Side-chain changes in a minibinder against a Paenibacillus DUF2577 protein

Target, a DUF2577 domain-containing protein from Paenibacillus (possibly one domain of it): MQLIEGGGVSKLRDVIRQLGYNKDVDIEVGTVTAPLPDINVQLDDVNFVLEAEDCAVCEHLRAHEREVSINGKDTTITFKDALKVGDRVAVVMFSAGQRYLILDRI

Starting minibinder, 93 residues: SQVGEYVADANGYLAALIPESARAVASGDPRAIREAQRKLRFLRNLGRLIRNAVDRSERRGQISEQQRIELLQILEANFAVLDEVEAILDANS

In silico complex, binder last:
């Protein structure tokens, strides 16, 4: 196998890393310090506050509606569940690297 | 500033990861290497988050354009070191 000069080796390494990037998922824990829509989440393991721009929030943690059928009748249920200051949340780093998904309260 | 503290903290985390990675490689223990690789992935993501926070802080007028440039230069140096550590860990994993 012929060695690729420095720049080529770096590019090959980048391709290999990109192909394997999505195999690892790291779950972190944080505390909500400001509510939706301008949510803030303080991470447990580092002194960093996730801001709304850094986050995607799962639909079930946001106010939403669902249709249900009760005795054959379509009924709309309005959920007002929203993240509150002090809530503990599980968060997942996206493997593309720049955002956290807020999964659920814990 | 808050973003200045973030950058200082990131420097500290990276400074700790370097000797941990060297010890992991020297030990040959695959669990130690995997743990160093996990911390490396976290620090790379943290660096990207801090970069976004630095940009936001400048847009909000909390730091100057010159301060933004200086903080981003430190972060870029950290990313270069992370790339080197990653290569060493990958070669021994």

The site centers on a target loop running from D45 to E51, where V46, F48 and L50 offer a hydrophobic surface, with strand residues M93 and Y100 nearby. The target has acidic groups on both flanks: D24, D26 and E28 on one, E51, E53 and D54 on the other. The binder lays helix 2 across this site, while helix 1 meets the loop around target N47. All structures and binding effects here are computed, so however believable they look, none has been measured.

Trial 1. L to N at position 49 and I to F at position 50 together score far below the starting design. Binder L49 normally nestles against target F48, L50, D54 and Y100, and binder I50 leans on target F48. The variant has no reliable modelled pose. A polar amide in a greasy spot or an oversized ring beside it could each be responsible.

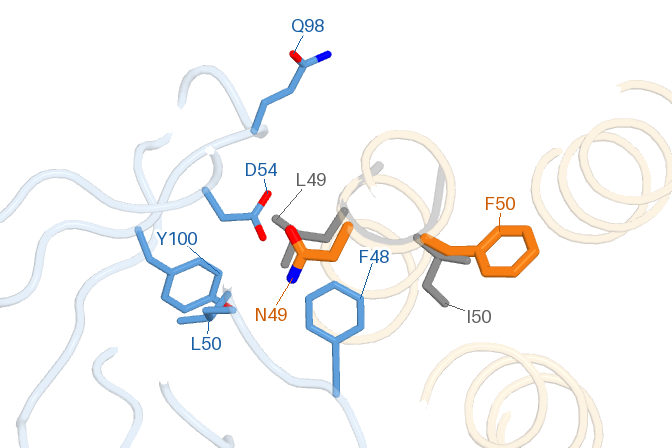
L to N at 49 and I to F at 50, overlaid on the earlier pose near target F48, L50 and Y100, with old side chains gray, new ones orange and target residues blue. These views use one predicted model apiece and draw its polar contacts as dashes; the description keeps to bonds found in a majority of the models.

Trial 2. With Y to I at position 6 and R to N at position 56, predicted affinity decreases sharply. In the current lead, still the starting design, binder Y6 rests on target N47 and F48 and hydrogen bonds to the backbone of V49. Binder R56 forms salt bridges with target E51, E53 and D54. The substitutions remove a hydroxyl and a positive charge at once, and no dependable pose remains to show which matters more.

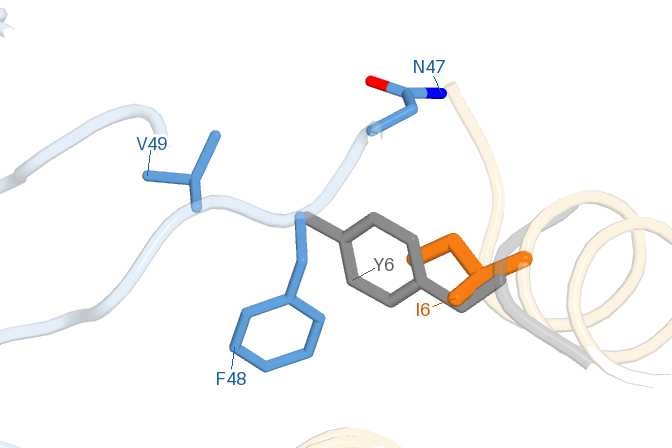
Y to I at 6, overlaid on the earlier pose beside target N47, F48 and V49.

Trial 3. E to D at position 5 ranks about level with the current lead and is not kept. Binder E5 only grazes target N47, and the shorter aspartate makes no lasting contact, so there seems little to lose here.

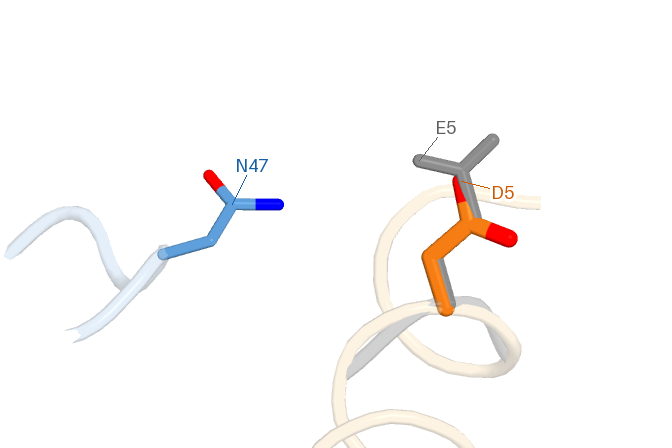
E to D at 5, with target N47.

Trial 4. The modelled interaction gets weaker with Y to T at position 6. Threonine still touches target F48 but loses the packing on N47 and the hydrogen bond to the V49 backbone, probably because its hydroxyl cannot reach as far as tyrosine's. Elsewhere, binder Y13 and R48 gain hydrogen bonds to the backbones of target N47 and A96, and binder N45 meets target G97, but these do not make up the difference.

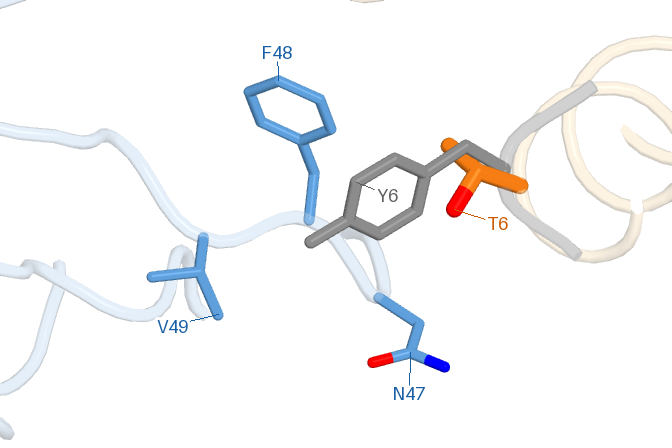
Y to T at 6, with target N47, F48 and V49.

Trial 5. Combining E to N at position 5 with L to D at position 49 ranks far worse. The binder cannot be placed with confidence. Since position 5 is marginal, suspicion falls on position 49, where a carboxylate would sit against target F48 and L50 and close to the like-charged D54. The pair does not prove this.

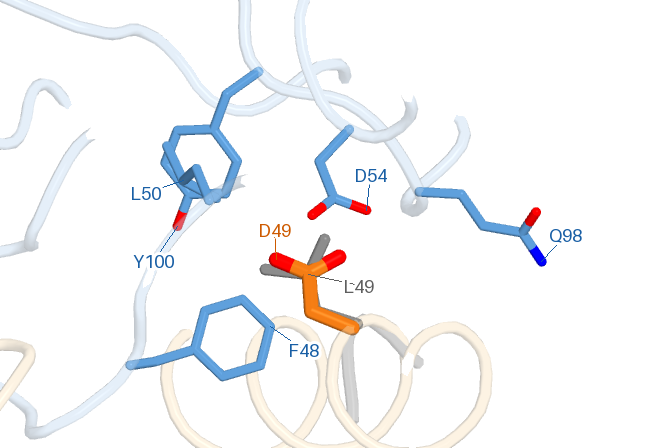
L to D at 49, overlaid on the earlier pose among target F48, L50, D54 and Y100.

Trial 6. F to N at position 42, along with N to T at position 52, scores far below the current lead. Binder F42 lies against target E28 and V46, whereas binder N52 just brushes target D54 and Q98. No convincing pose emerges. Losing the nonpolar cover over V46 is the likelier cause, although threonine also suits helices rather poorly.

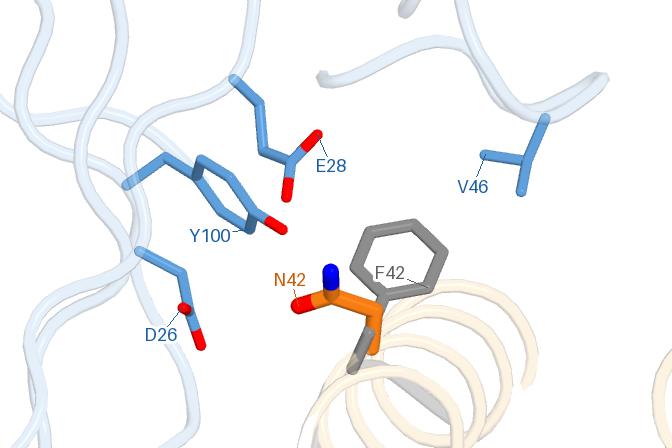
F to N at 42, overlaid on the earlier pose near target E28 and V46.

Trial 7. Predicted affinity decreases steeply for L to I at position 49 plus R to Y at position 56. The model again fails to settle on a binding mode. Isoleucine stays hydrophobic, but its branch near the backbone may fit differently against target F48 and Y100. Tyrosine cannot replace arginine's salt bridges to target E51, E53 and D54. Either substitution may contribute.

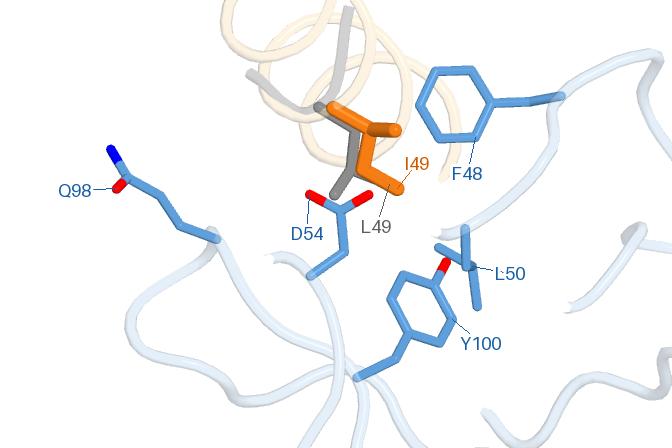
L to I at 49, overlaid on the earlier pose among target F48, L50 and Y100.

Trial 8. R to N at position 56, this time alone, ranks far lower. It leaves no trustworthy pose, so this substitution would suffice to explain trial 2. Arginine's long, positive side chain reaches into the target's cluster of E51, E53 and D54, and a short neutral amide presumably offers neither the reach nor the charge.

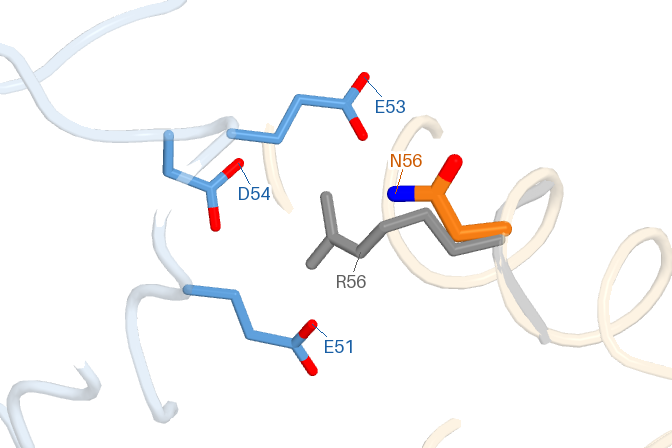
R to N at 56, overlaid on the earlier pose facing target E51, E53 and D54.

Trial 9. With L to E at position 49, the modelled interaction gets much weaker. This single substitution is enough to leave the pose unresolved. Glutamate likely pays to bury its charge against target F48, L50 and Y100 and is repelled by D54. The heavy losses in trials 1 and 5 fit the same preference for a nonpolar side chain.

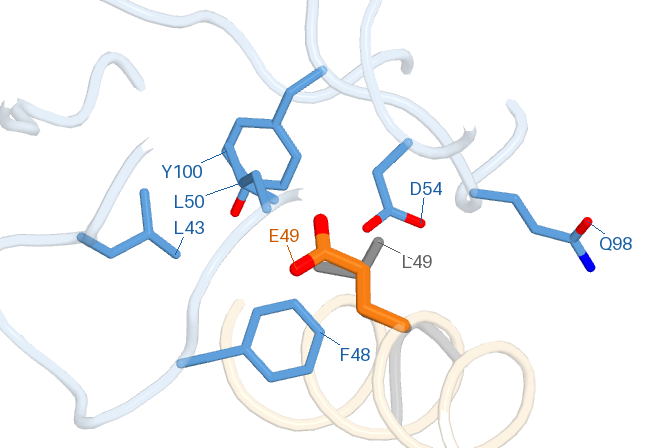
L to E at 49, overlaid on the earlier pose among target F48, L50, D54 and Y100.

Trial 10. R to N at position 48 scores much the same as the current lead, which stays in place. Binder R48 lies along target G97 and Q98 without a salt bridge. Asparagine keeps the Q98 contact, and binder N45 picks up G97. The swap that is so costly at position 56 is tolerated here, plausibly because this arginine has no acidic partner.

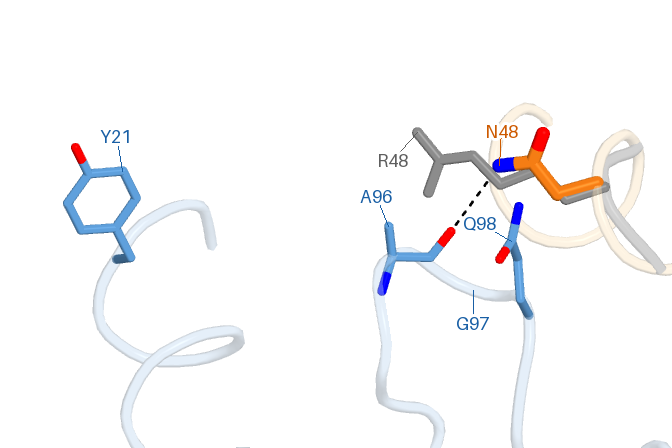
R to N at 48, with target A96, G97 and Q98.

Trial 11. R to T at position 56 ranks far worse. As with asparagine, there is no credible pose. Threonine is also short and uncharged, which strengthens the inference that target E51, E53 and D54 call for a long, positive partner.

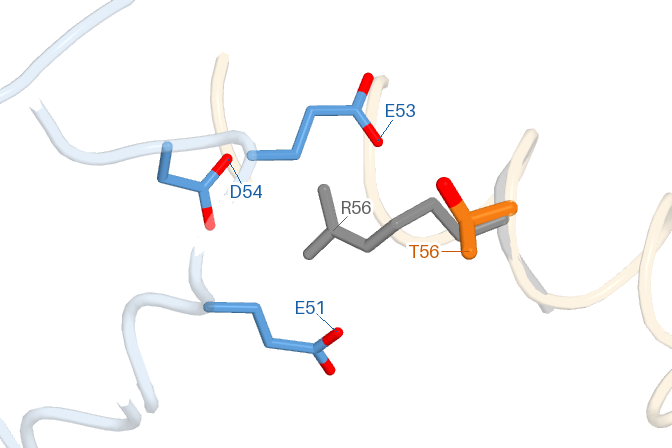
R to T at 56, overlaid on the earlier pose facing target E51, E53 and D54.

Trial 12. P to E at position 19 together with A to Q at position 80 scores above the starting design, and the variant becomes the current lead. Neither binder position, in helix 1 and helix 3 respectively, makes steady contact with the target before or after, so contacts do not explain the gain. Removing a proline might steady helix 1, but neither substitution is tested alone.

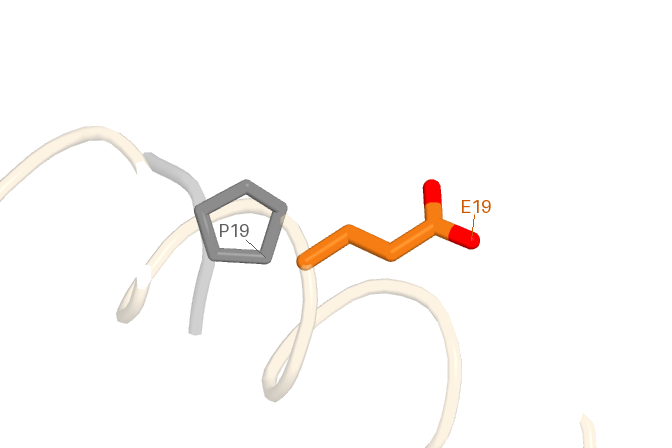
P to E at 19, with no target residue near enough to draw.

Trial 13. Predicted affinity decreases with R to P at position 41. In the current lead, binder R41 forms a salt bridge with target D26. Proline only packs against target D24, and neighboring binder F42 loses its contact with target E28. The lost charge pair and proline's tendency to distort a helix are both plausible causes.

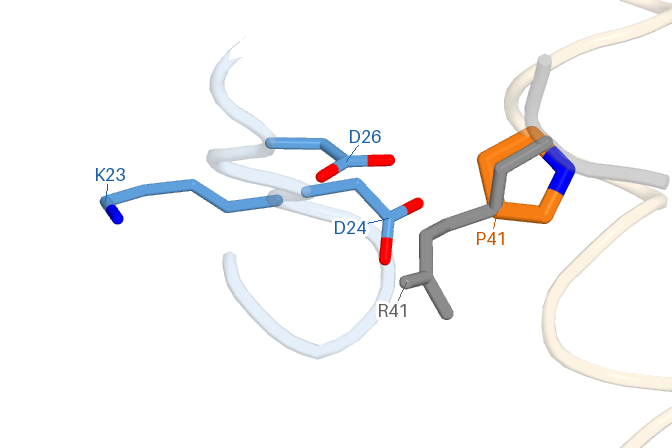
R to P at 41, with target K23, D24 and D26.

Trial 14. V in place of Y at position 6 ranks lower than the current lead. Like threonine, valine keeps target F48 but gives up N47 and the hydrogen bond to the V49 backbone. A small polar residue and a small nonpolar one both fall short, suggesting that tyrosine's size and distant hydroxyl are what count.

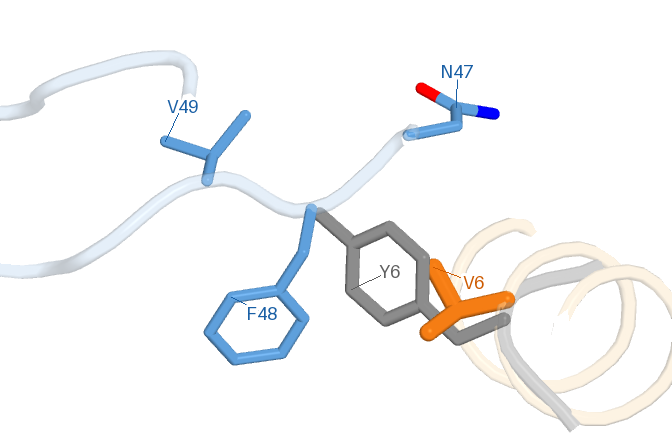
Y to V at 6, with target N47, F48 and V49.

Trial 15. I to D at position 50, paired with R to I at position 59, makes the modelled interaction much weaker. Binder I50 helps cover target F48, and binder R59 pairs with target E53. The variant puts a charge next to an aromatic ring and removes a salt bridge. With its placement uncertain, the two effects cannot be separated.

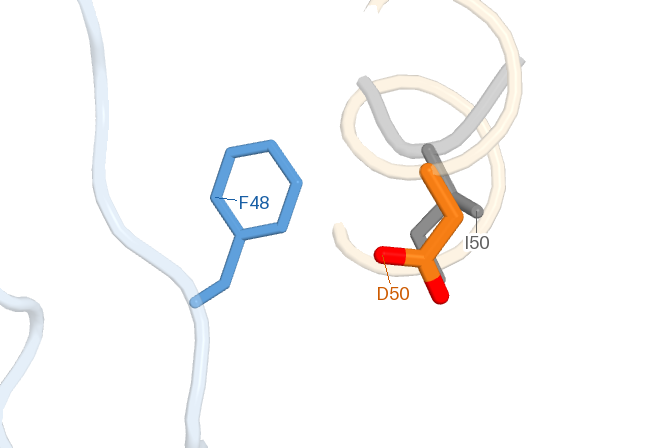
I to D at 50, overlaid on the earlier pose beside target F48.

Trial 16. E to L at position 5 and R to L at position 60 score below the current lead. Neither leucine holds a contact with the target. Binder R60's salt bridge to target E51 disappears, and binder R56 no longer packs against target E53. Position 5 only skims target N47 to begin with, so the lost arginine is the more probable cause.

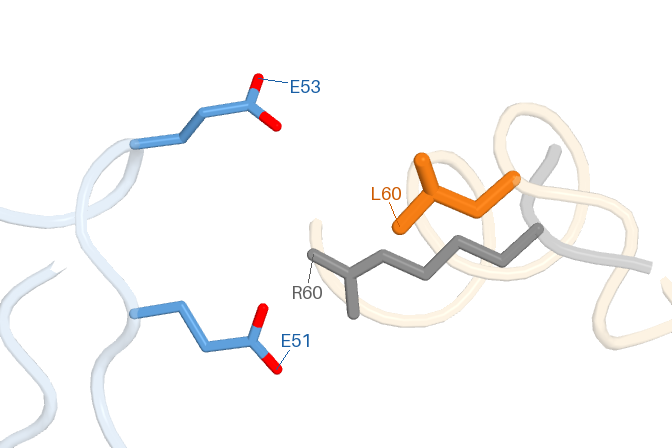
R to L at 60, with target E51 and E53.

Trial 17. The variant with L to Q at position 46 and R to S at position 59 ranks far lower. Binder L46 sits against target V46 and F48, a nonpolar setting ill suited to glutamine, and serine cannot supply the salt bridge to target E53. The complex is too uncertain to show which loss dominates.

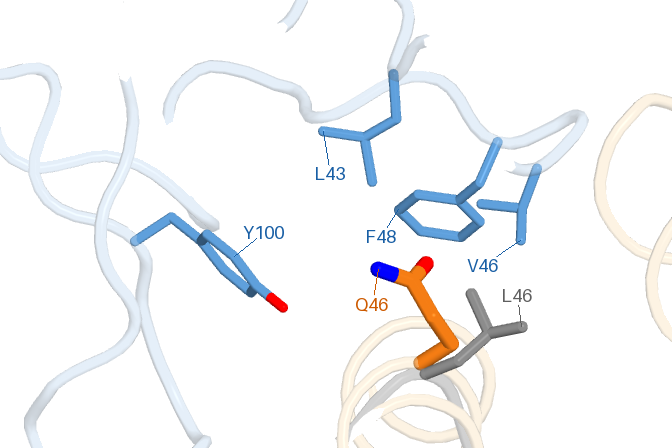
L to Q at 46, overlaid on the earlier pose near target V46 and F48.

Trial 18. Predicted affinity increases with F to L at position 42, which joins the trial 12 substitutions in the current lead. Leucine touches the same target residues, E28 and V46, and binder R48 gains packing against target G97. The contacts change little, but a smaller side chain that stays hydrophobic may let helix 2 seat more comfortably. That would also fit the poor showing of the variant with asparagine here in trial 6.

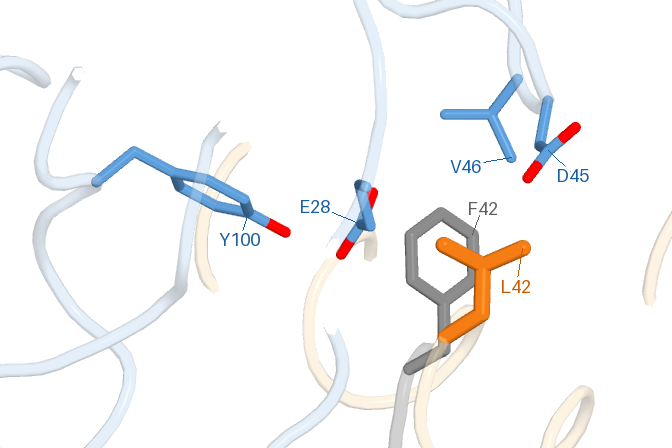
F to L at 42, with target E28, D45, V46 and Y100.

Trial 19. R to E at position 48 with R to H at position 59 ranks far worse than the current lead and is dropped. Binder R48 rests on target G97 and binder R59 pairs with target E53, while the variant has no well-defined pose. Histidine is shorter and mostly neutral, and glutamate brings negative charge toward an acidic site. Tolerance of asparagine at 48 does not clear glutamate, so either could be at fault.

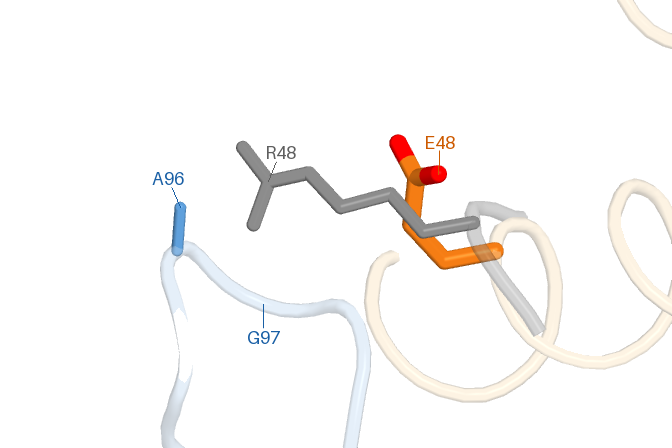
R to E at 48, overlaid on the earlier pose near target A96 and G97.

The best design overall comes from trial 18 and carries P to E at position 19, F to L at position 42 and A to Q at position 80. It ranks far better than the start, and its predicted interface is confident.

Final sequence: SQVGEYVADANGYLAALIEESARAVASGDPRAIREAQRKLRLLRNLGRLIRNAVDRSERRGQISEQQRIELLQILEANFQVLDEVEAILDANS

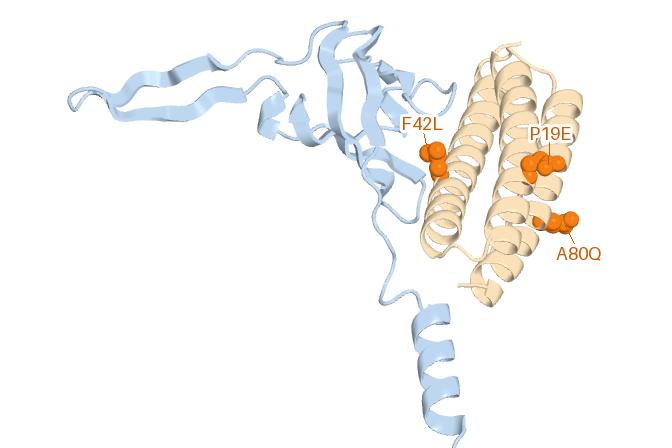
The final complex, with the target pale blue, the binder pale orange and the side chains that differ from the start as orange spheres.

For this target, the predictions favor a hydrophobic stripe on helix 2 with positive charge at each end. Binder L49, L46, I50 and A53 gather around target F48. The evidence is most direct for L49, since 46 and 50 change only in pairs and 53 is untested. At binder position 42, over target V46, leucine is preferred to phenylalanine. On helix 1, tyrosine at 6 is favored for packing on the target loop while hydrogen bonding to its backbone.

Among the binder's charges, R56 has the strongest support, facing target E51, E53 and D54. R59 and R60 back it up, though they too change only in pairs, and R41 serves target D24 and D26 at the other end. Binder positions 5 and 48 accept aspartate and asparagine respectively, and changes away from the interface can help. The modelled results argue against polar or acidic residues in the hydrophobic stripe, neutral replacements for the salt-bridging arginines, small side chains at 6 and proline at 41.